A minibinder against an archaeal methyltransferase

A phenylalanine, projecting from a target helix near a valine-bearing loop, was the lone aromatic residue of this binding site. The target was the [methylamine--corrinoid protein] Co-methyltransferase of Archaea, or possibly one domain of it. All structures and outcomes described here were model predictions, and none came from experiment.

Target sequence: MGGLRPCDSHECSQLNELKIDMAALNMLSGWSQNGDTIMIEQMPIFGGYCGGVEETTICDIATTLASFTMFQGNFHLDGPIHIRWGITTARETLQIAGHAAAAIDANTDLLIANQYYPIAGPCTEMCLLETAAQAIVDTASGREMLSGSAAAKGVAMDKTTGMEARIMGEAAIATCGKKISEINGILEKLISSYEKNYHKPPAGKRFQECYDVKTVMPTDEYLQIYDKAVETLNGFGLGIK

Starting binder, 68 residues: HHHRREVRIRVYLKLGGRDYKIDVIIYIYSNDDVDVIVVVVIVRYKDDGKDRFQVFSFVFIRRRRRRH

Modelled complex:
């Protein structure tokens, strides 16, 4: 199993603005790295150069395989992104991510994760629902690792929280063991519930407004929003316990 | 069988002339077939006099193989 390294973000020309000292990450994650673990990020564009869903899926698979052969890495993040909205949680980008992961899982032992860019801001139900939708797809298509969510398309300062990752985990375990037909039914209801809001997504709140910063605990308001999102997901049949 | 666990660790780190306050939160969800481990790392530091919060998170899905 590979680990995370800082920063090939500048190398990929991606809009990945996470800035942290690698030494701090290595101390805290408990990840003991032996030798070189290399993380490669690729963001195939739905509606861009490769075209539609099928064409972009093929591009995603091809670039994933090329990155492993070219860099001798054992870890790759893909993140198909919608040309219009700049997000990973659109119906089309989720189809691409799911098909690419399933194909790679069926044909290789390569370790892949997926990047998460919902459009809604943190501390909103929509952000949690978008994040859950992608977690369901990524889990159902065989990924063993999910990367963290970057609310508000990953471009806003102090607008990432820990509750996105919590819902990822709860959605992931609830997805395991379900039939594909059941998963597709849940996803249809879930994506339909949020996709109409891409035009005017909720802006959310900064980390300091979502947490008691001394204790690093979510506020009661944020916990209520989280519980509402779980209720909504369970209403679609997901079954988070 | 369904099991949940939460672990919290706080670390203080001085590096590169900055003081970091780092919280690691681990959520573990388990059933008979799967462990799901969520790691959230919250890094607080001052940048130009302002408190900044960076969050990194990862989810690991470990599926148990049946013995034959």
């Amino acid at each position: 199993m590979g680990g995370l390294r800082p920063c090939d973000s500048h190398e990929c020309s991606q809009l990945n603005e996470l800035k942290i000292d690698m030494a701090a990450l290595n101390m805290l994650s408990g990840w003991s790295q032996n030798g070189d673990t290399i993380m490669i990020e690729q963001m195939p564009i739905f509606g861009g150069y490769c075209g539609g869903v099928e064409e972009t899926t093929i591009c995603d698979i091809a670039t994933t395989l090329a990155s492993f052969t070219m860099f001798q890495g054992n870890f790759h993040l893909d993140g198909p992104i919608h040309i219009r909205w700049g997000i990973t949680t659109a119906r089309e980008t989720l189809q691409i991510a799911g098909h690419a992961a399933a194909a790679i899982d069926a044909n290789t032992d390569l370790l892949i994760a997926n990047q998460y860019y919902p459009i809604a801001g943190p501390c909103t139900e929509m952000c949690l629902l978008e994040t859950a939708a992608q977690a369901i797809v990524d889990t159902a298509s065989g990924r063993e690792m999910l990367s963290g969510s970057a609310a508000a398309k990953g471009v806003a300062m102090d607008k990432t929280t820990g509750m996105e990752a919590r819902i990822m985990g709860e959605a992931a375990i609830a997805t395991c063991g379900k039939k594909i037909s059941e998963i597709n039914g849940i996803l249809e209801k879930l994506i339909s519930s949020y996709e109409k809001n891409y035009h005017k997504p909720p802006a959310g709140k900064r980390f300091q407004e979502c947490y008691d910063v001394k204790t690093v605990m979510p506020t009661d308001e944020y916990l209520q929003i989280y519980d509402k999102a779980v209720e909504t997901l369970n209403g679609f049949g997901l079954g988070i316990k | 069988h369904h099991h949940r666990r939460e672990v919290r660790i706080r670390v203080y780190l001085k590096l590169g002339g900055r003081d970091y306050k780092i919280d690691v939160i681990i959520y573990i969800y388990s059933n008979d077939d799967v462990d799901v481990i969520v790691v959230v790392v919250i890094v607080r530091y001052k940048d130009d006099g302002k408190d900044r919060f960076q969050v990194f998170s990862f989810v690991f899905i470990r599926r148990r193989r049946r013995r034959h």

The binder laid a four-stranded sheet across the site. Its fourth strand paired with the target backbone at E144, L146 and G148, while its side chains covered the helix running from G162 to I173 and reached the phenylalanine, F207. Below, substituted residues always belong to the binder, and the partners they touched to the target.

Round 1. The first variant carried R8V+F53Y. R8 had hydrogen-bonded to the V216 backbone and rested on M217; F53 had lain against F207, Q208 and V213, with a backbone hydrogen bond to D158. Predicted binding was essentially unchanged, and the starting design stayed. V8 made no lasting contact, while Y53 kept all the phenylalanine's partners. The arginine's contacts seemed dispensable, unless the tyrosine made up for them.

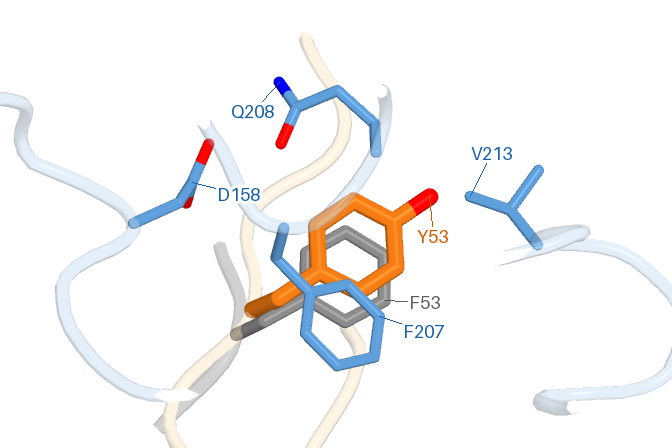
F53Y beside target D158, F207, Q208 and V213, with the old side chain in gray, the new in orange and target residues in blue. The close-ups each come from a single predicted structure, whose polar contacts are dashed; the text follows the consensus of the predictions, so the two can differ.

Round 2. Y27R+I42T replaced a tyrosine lying against R166 and an isoleucine touching F207 and V216. The variant ranked lower and was dropped. R27 set a positive charge near R166, and T42 offered the same hydrophobic partners a smaller, more polar side chain. Either repulsion or poorer packing could have been responsible.

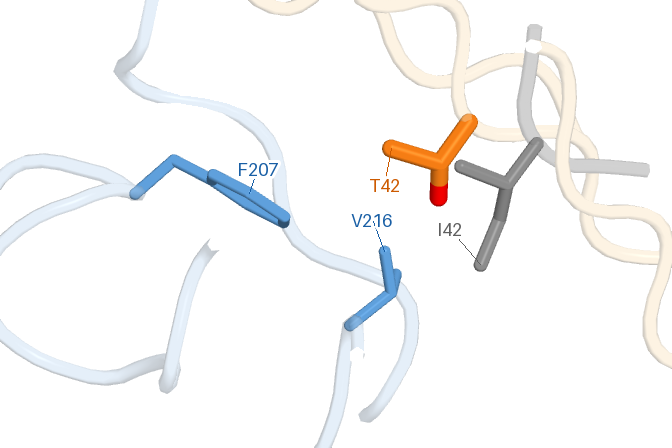
I42T with target F207 and V216.

Round 3. In L15H+F53Y, the leucine had no steady contact with the target, and F53 sat against F207, Q208 and V213. Predicted binding was improved, and this became the best design so far. H15 stayed clear of the target, and Y53 reproduced the old contacts, so the interface did not explain the gain. Round 1 hinted that H15 mattered more, but neither substitution was tried alone.

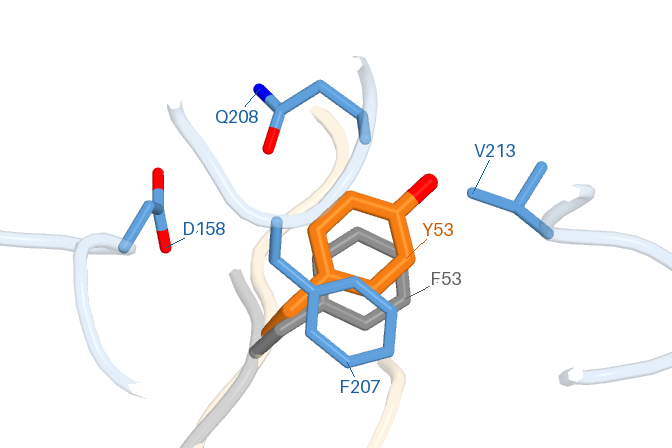
F53Y near target D158, F207, Q208 and V213.

Round 4. V40S+I61H altered two aliphatic residues. V40 had rested on G162; I61 had nestled among T139, E144, L146 and A172, its backbone paired with E144. The variant was predicted to bind much more weakly and was set aside. S40 only grazed G162 and A165. H61 kept the pairing and bonded to the R143 backbone, but lost A172. The binder's R63 also lost its hydrogen bonds to T139 and R143, and R4 its bond to K241. Polar groups probably suited these largely nonpolar spots poorly.

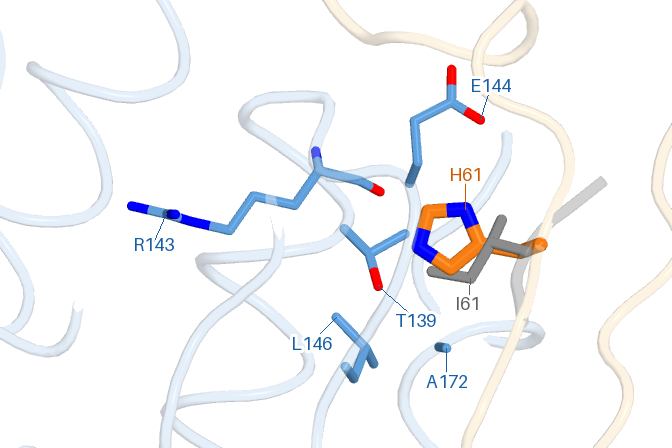
I61H among target T139, R143, E144, L146 and A172.

Round 5. H2Y+I61H changed the same isoleucine along with a histidine that touched K241. Predicted binding was reduced, and the pair was discarded. Y2 added contact with I173 and a hydrogen bond to the K241 backbone. H61 bonded to T139 but again missed A172, while the binder's R63 lost its backbone partners and N31 left I173. The new hydrogen bonds apparently did not repay these losses.

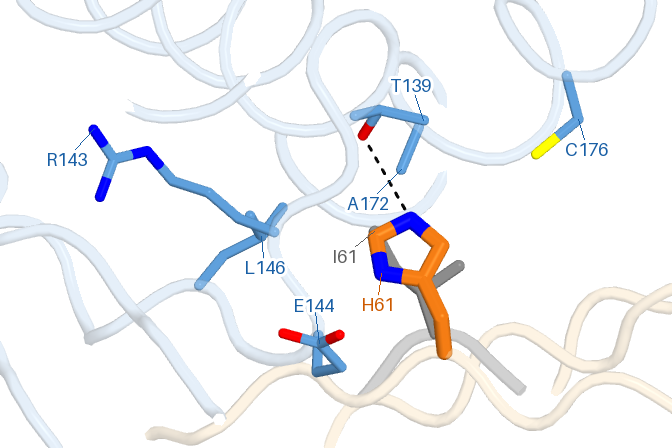
I61H with target T139, E144, L146 and A172.

Round 6. Before D23K+R63A, the aspartate lay against V216 and the arginine bonded to the backbones of T139 and R143. The resulting design ranked lower and was not kept. K23 still touched V216, but A63, with no side-chain donor, lost hold of the target. The binder's R10 also released K214, and V36 left A172. Losing R63 was a plausible cause, though the charge reversal near R10 might have contributed.

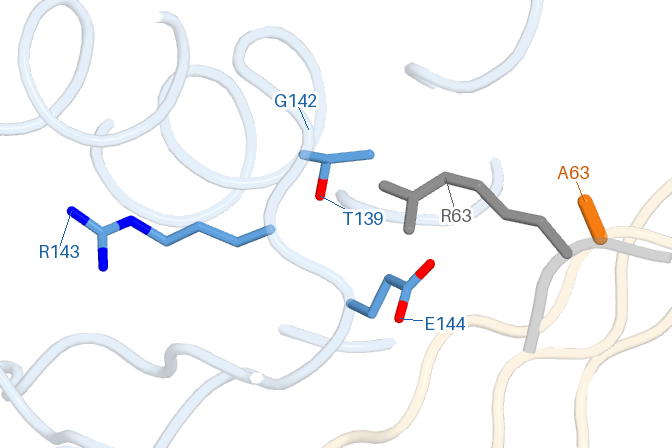
R63A beside target T139, G142, R143 and E144.

Round 7. R52I+I61R exchanged an arginine resting on M157 and the isoleucine by L146 and A172. Predicted binding was sharply reduced, leaving the best design so far in place. I52 had no steady partner. R61 kept the strand pairing and took over the backbone partners of the binder's R63, T139 and R143, but no longer covered L146 or A172. The binder's Y53 lost its bond to D158, although Y29 gained one to E170. Both ends of the fourth strand had probably loosened.

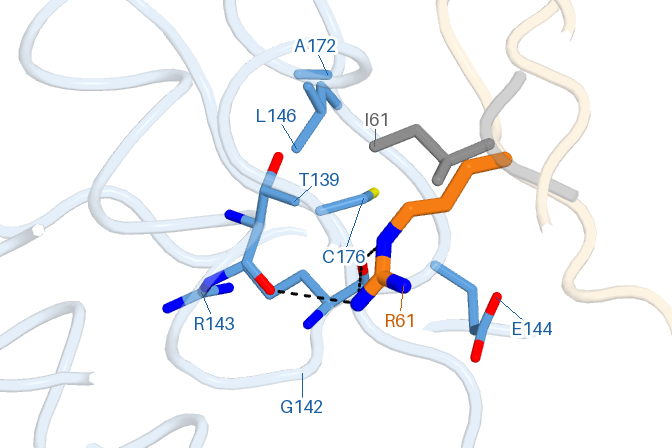
I61R near target T139, R143, E144, L146 and A172.

Round 8. L13R+F58Q replaced a leucine without steady target contact and a phenylalanine lying on M145. This variant was predicted to bind more tightly and became the best design so far. R13 made no lasting contact either, while Q58 traded the M145 packing for a hydrogen bond to the L146 backbone. That bond may have reinforced the strand pairing, but an indirect effect of R13 could not be excluded.

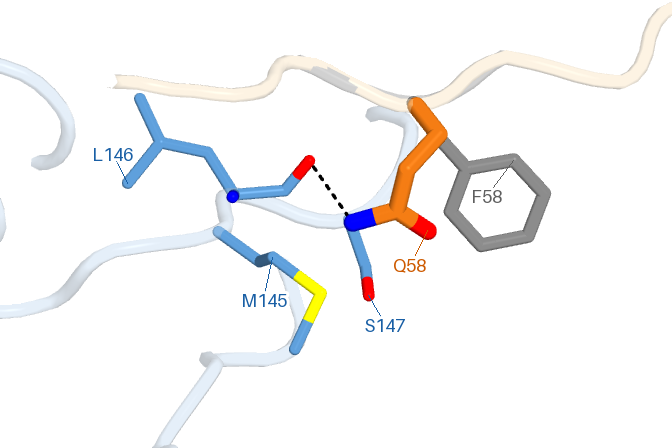
F58Q with target M145, L146 and S147.

Round 9. H2Y+D33N involved the histidine beside K241 and a loop aspartate with no regular partner. The ranking was about level, so neither was adopted. The binder shifted on the target; Y2 again reached I173 and the K241 backbone, and N33 remained unengaged. The binder's V34 replaced N31 against I173, and I61 lost side-chain contact with E144. The apparent tolerance of Y2 pointed toward I61H as the liability in round 5.

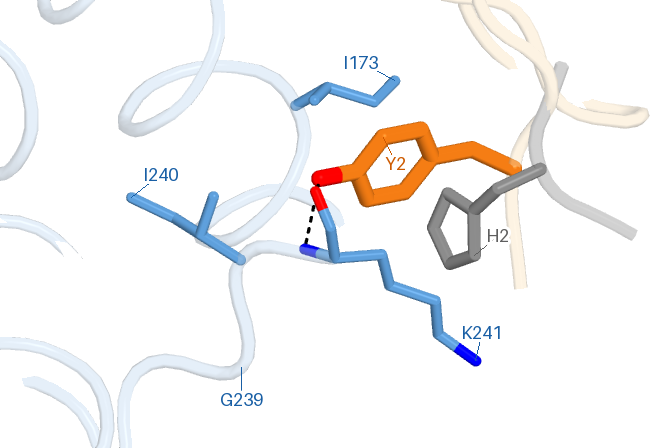
H2Y near target I173, G239, I240 and K241, with the old binder laid onto the new pose.

Round 10. In R4G+I61D, the arginine had formed a salt bridge with E170 and a hydrogen bond to the K241 backbone, despite lying near R166. The isoleucine had touched T139, E144, L146 and A172. The variant ranked far lower and went no further. G4 had no steady contacts, and D61 retained only the backbone pairing with E144. The binder's Q58 and R63 lost their bonds to L146 and R143, respectively. A carboxylate likely fitted this nonpolar patch badly, though the missing salt bridge could also have been costly.

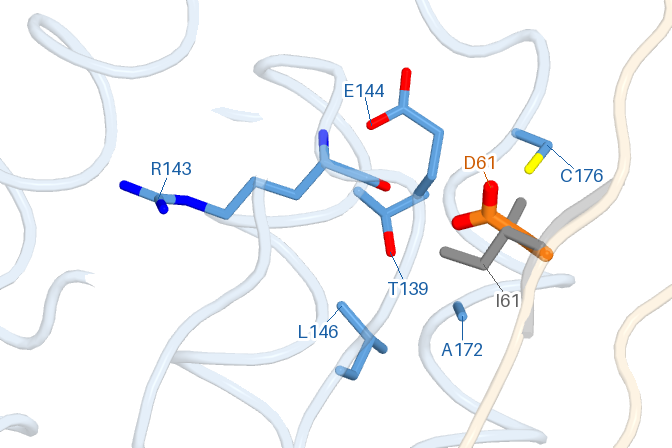
I61D among target T139, E144, L146 and A172.

Round 11. D23V+I42R changed two residues touching V216, of which I42 also met F207. A large drop in predicted binding followed, and the variant was rejected. Both new side chains kept those partners, but the binder's V40 came away from G162, among other small rearrangements. A long, charged arginine was probably hard to accommodate against F207 and V216, although its effect was not separated from that of V23.

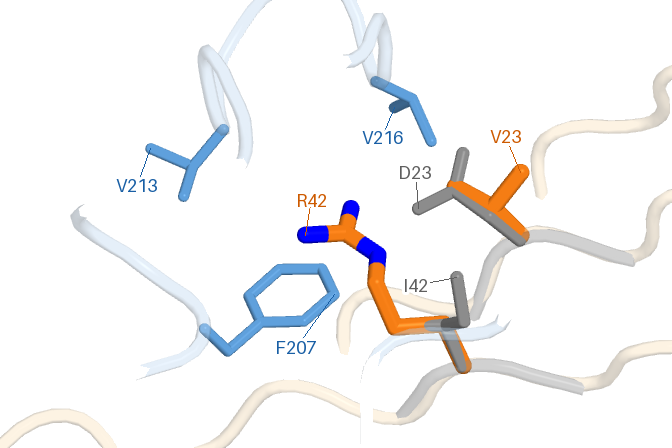
I42R and D23V with target F207, V213 and V216, the old binder laid onto the new pose.

Round 12. V36P+V59A replaced one valine covering G169, A172 and I173, and another that paired with L146 and touched both it and M168. The design was predicted to bind far more weakly and was abandoned. P36 reached only I173; A59 kept L146 but fell short of M168. The binder's Y29, N31 and V40 also lost contacts along that helix. Proline, lacking a backbone NH, may have distorted the sheet, while alanine likely left a gap.

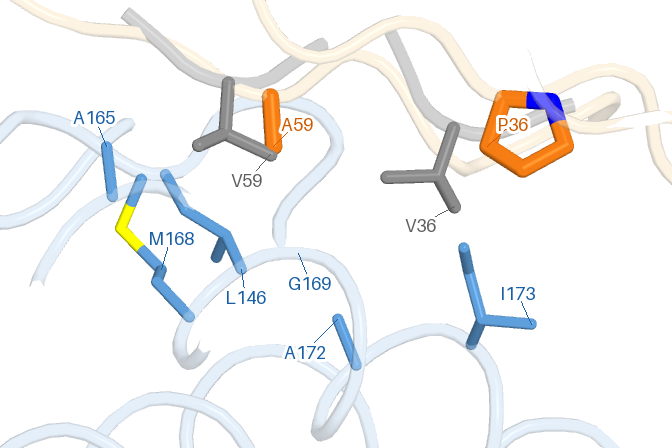
V59A and V36P against target L146, M168, G169, A172 and I173.

Round 13. V34A+Y53F shortened a valine on C176 and reverted the tyrosine beside F207, Q208 and V213. Predicted binding stayed much the same, so V34 and Y53 remained. A34 still touched C176, and F53 kept the tyrosine's partners. Nearby, the binder's N31 bonded to the I173 backbone and D33 met C176 and G177, perhaps offsetting the smaller side chain. As in round 1, the hydroxyl at 53 appeared to matter little.

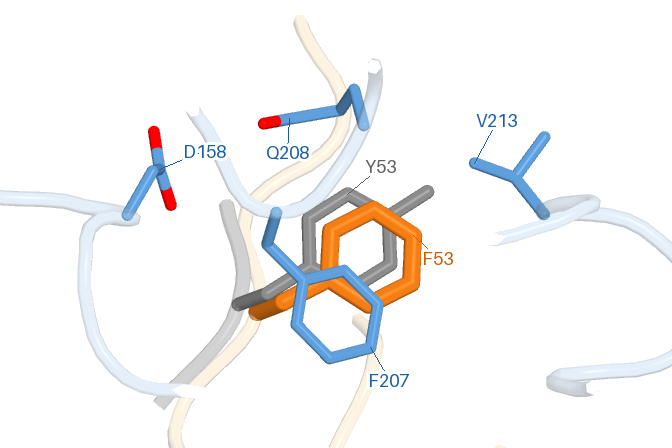
Y53F beside target D158, F207, Q208 and V213.

Round 14. D23L+I42M again changed the aspartate on V216 and the isoleucine between V216 and F207. This pair ranked lower and was not carried forward. L23 stayed on V216, whereas M42 kept F207 but exchanged V216 for Y211. The binder's R10 lost K214, and V40 lost G162. Methionine is nonpolar, so position 42 may have required isoleucine's shape as well, though loss of D23 was an alternative explanation.

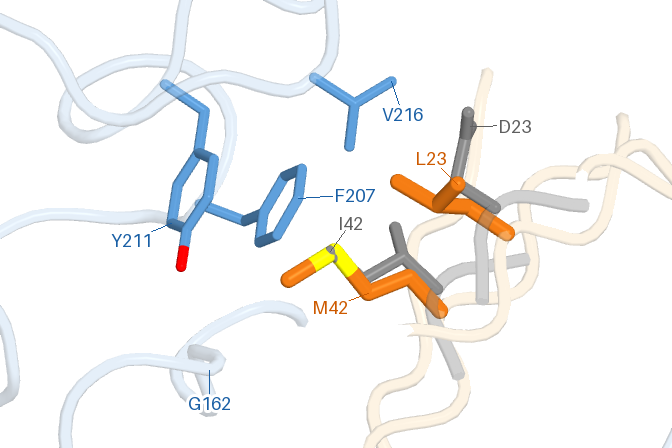
I42M and D23L with target G162, F207, Y211 and V216.

Round 15. K21H+Y29V replaced a lysine with no steady contact and a tyrosine spanning G169, E170 and I173. Predicted binding was effectively unchanged, and the best design so far was retained. H21 stayed off the target, and V29 touched only I173. The binder's Y27, however, now touched and hydrogen-bonded to E170, and R4 was no longer close to R166. These adjustments may have compensated for the missing ring.

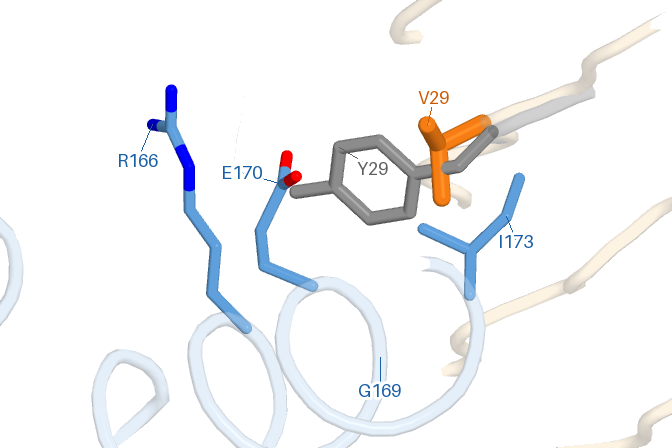
Y29V near target R166, G169, E170 and I173.

The best design overall came from round 8 and carried L13R+L15H+F53Y+F58Q. It ranked far higher than the start, and its interface was predicted with confidence.

Final sequence: HHHRREVRIRVYRKHGGRDYKIDVIIYIYSNDDVDVIVVVVIVRYKDDGKDRYQVFSQVFIRRRRRRH

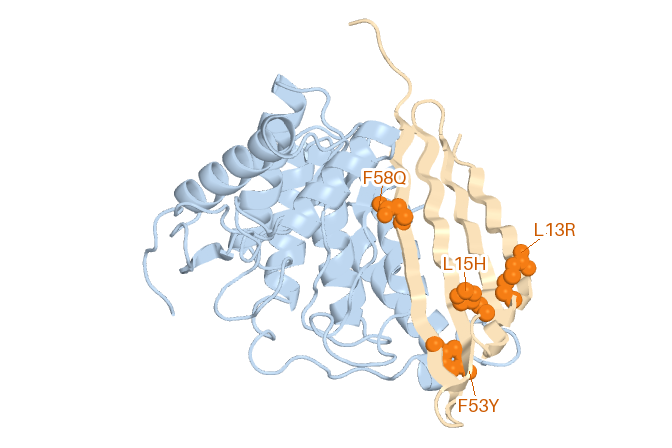
The whole final complex, with the target in pale blue, the binder in pale orange and side chains differing from the start as orange spheres.

The predictions favored a binder that paired its fourth strand with target E144, L146 and G148 and presented branched aliphatic side chains to the surface alongside. Because substitutions came in pairs, each preference remained an inference. The best supported were isoleucine at binder position 61, against L146 and A172, and isoleucine at 42, against F207 and V216. Valines at 36, 40 and 59 suited the small and nonpolar residues of the target helix, and either phenylalanine or tyrosine served at 53.

Around this core, the predictions favored arginine at 63 for the T139 and R143 backbones, and possibly arginine at 4 for E170 and aspartate at 23. Glutamine at 58 and polar residues at the noncontacting positions 13 and 15 accompanied the gains, while positions 2, 8, 29 and 34 appeared tolerant. The changes to avoid were polar or charged side chains at 40, 42 and 61, methionine at 42, proline in the third strand, shortening of V59, and added positive charge opposite target R166.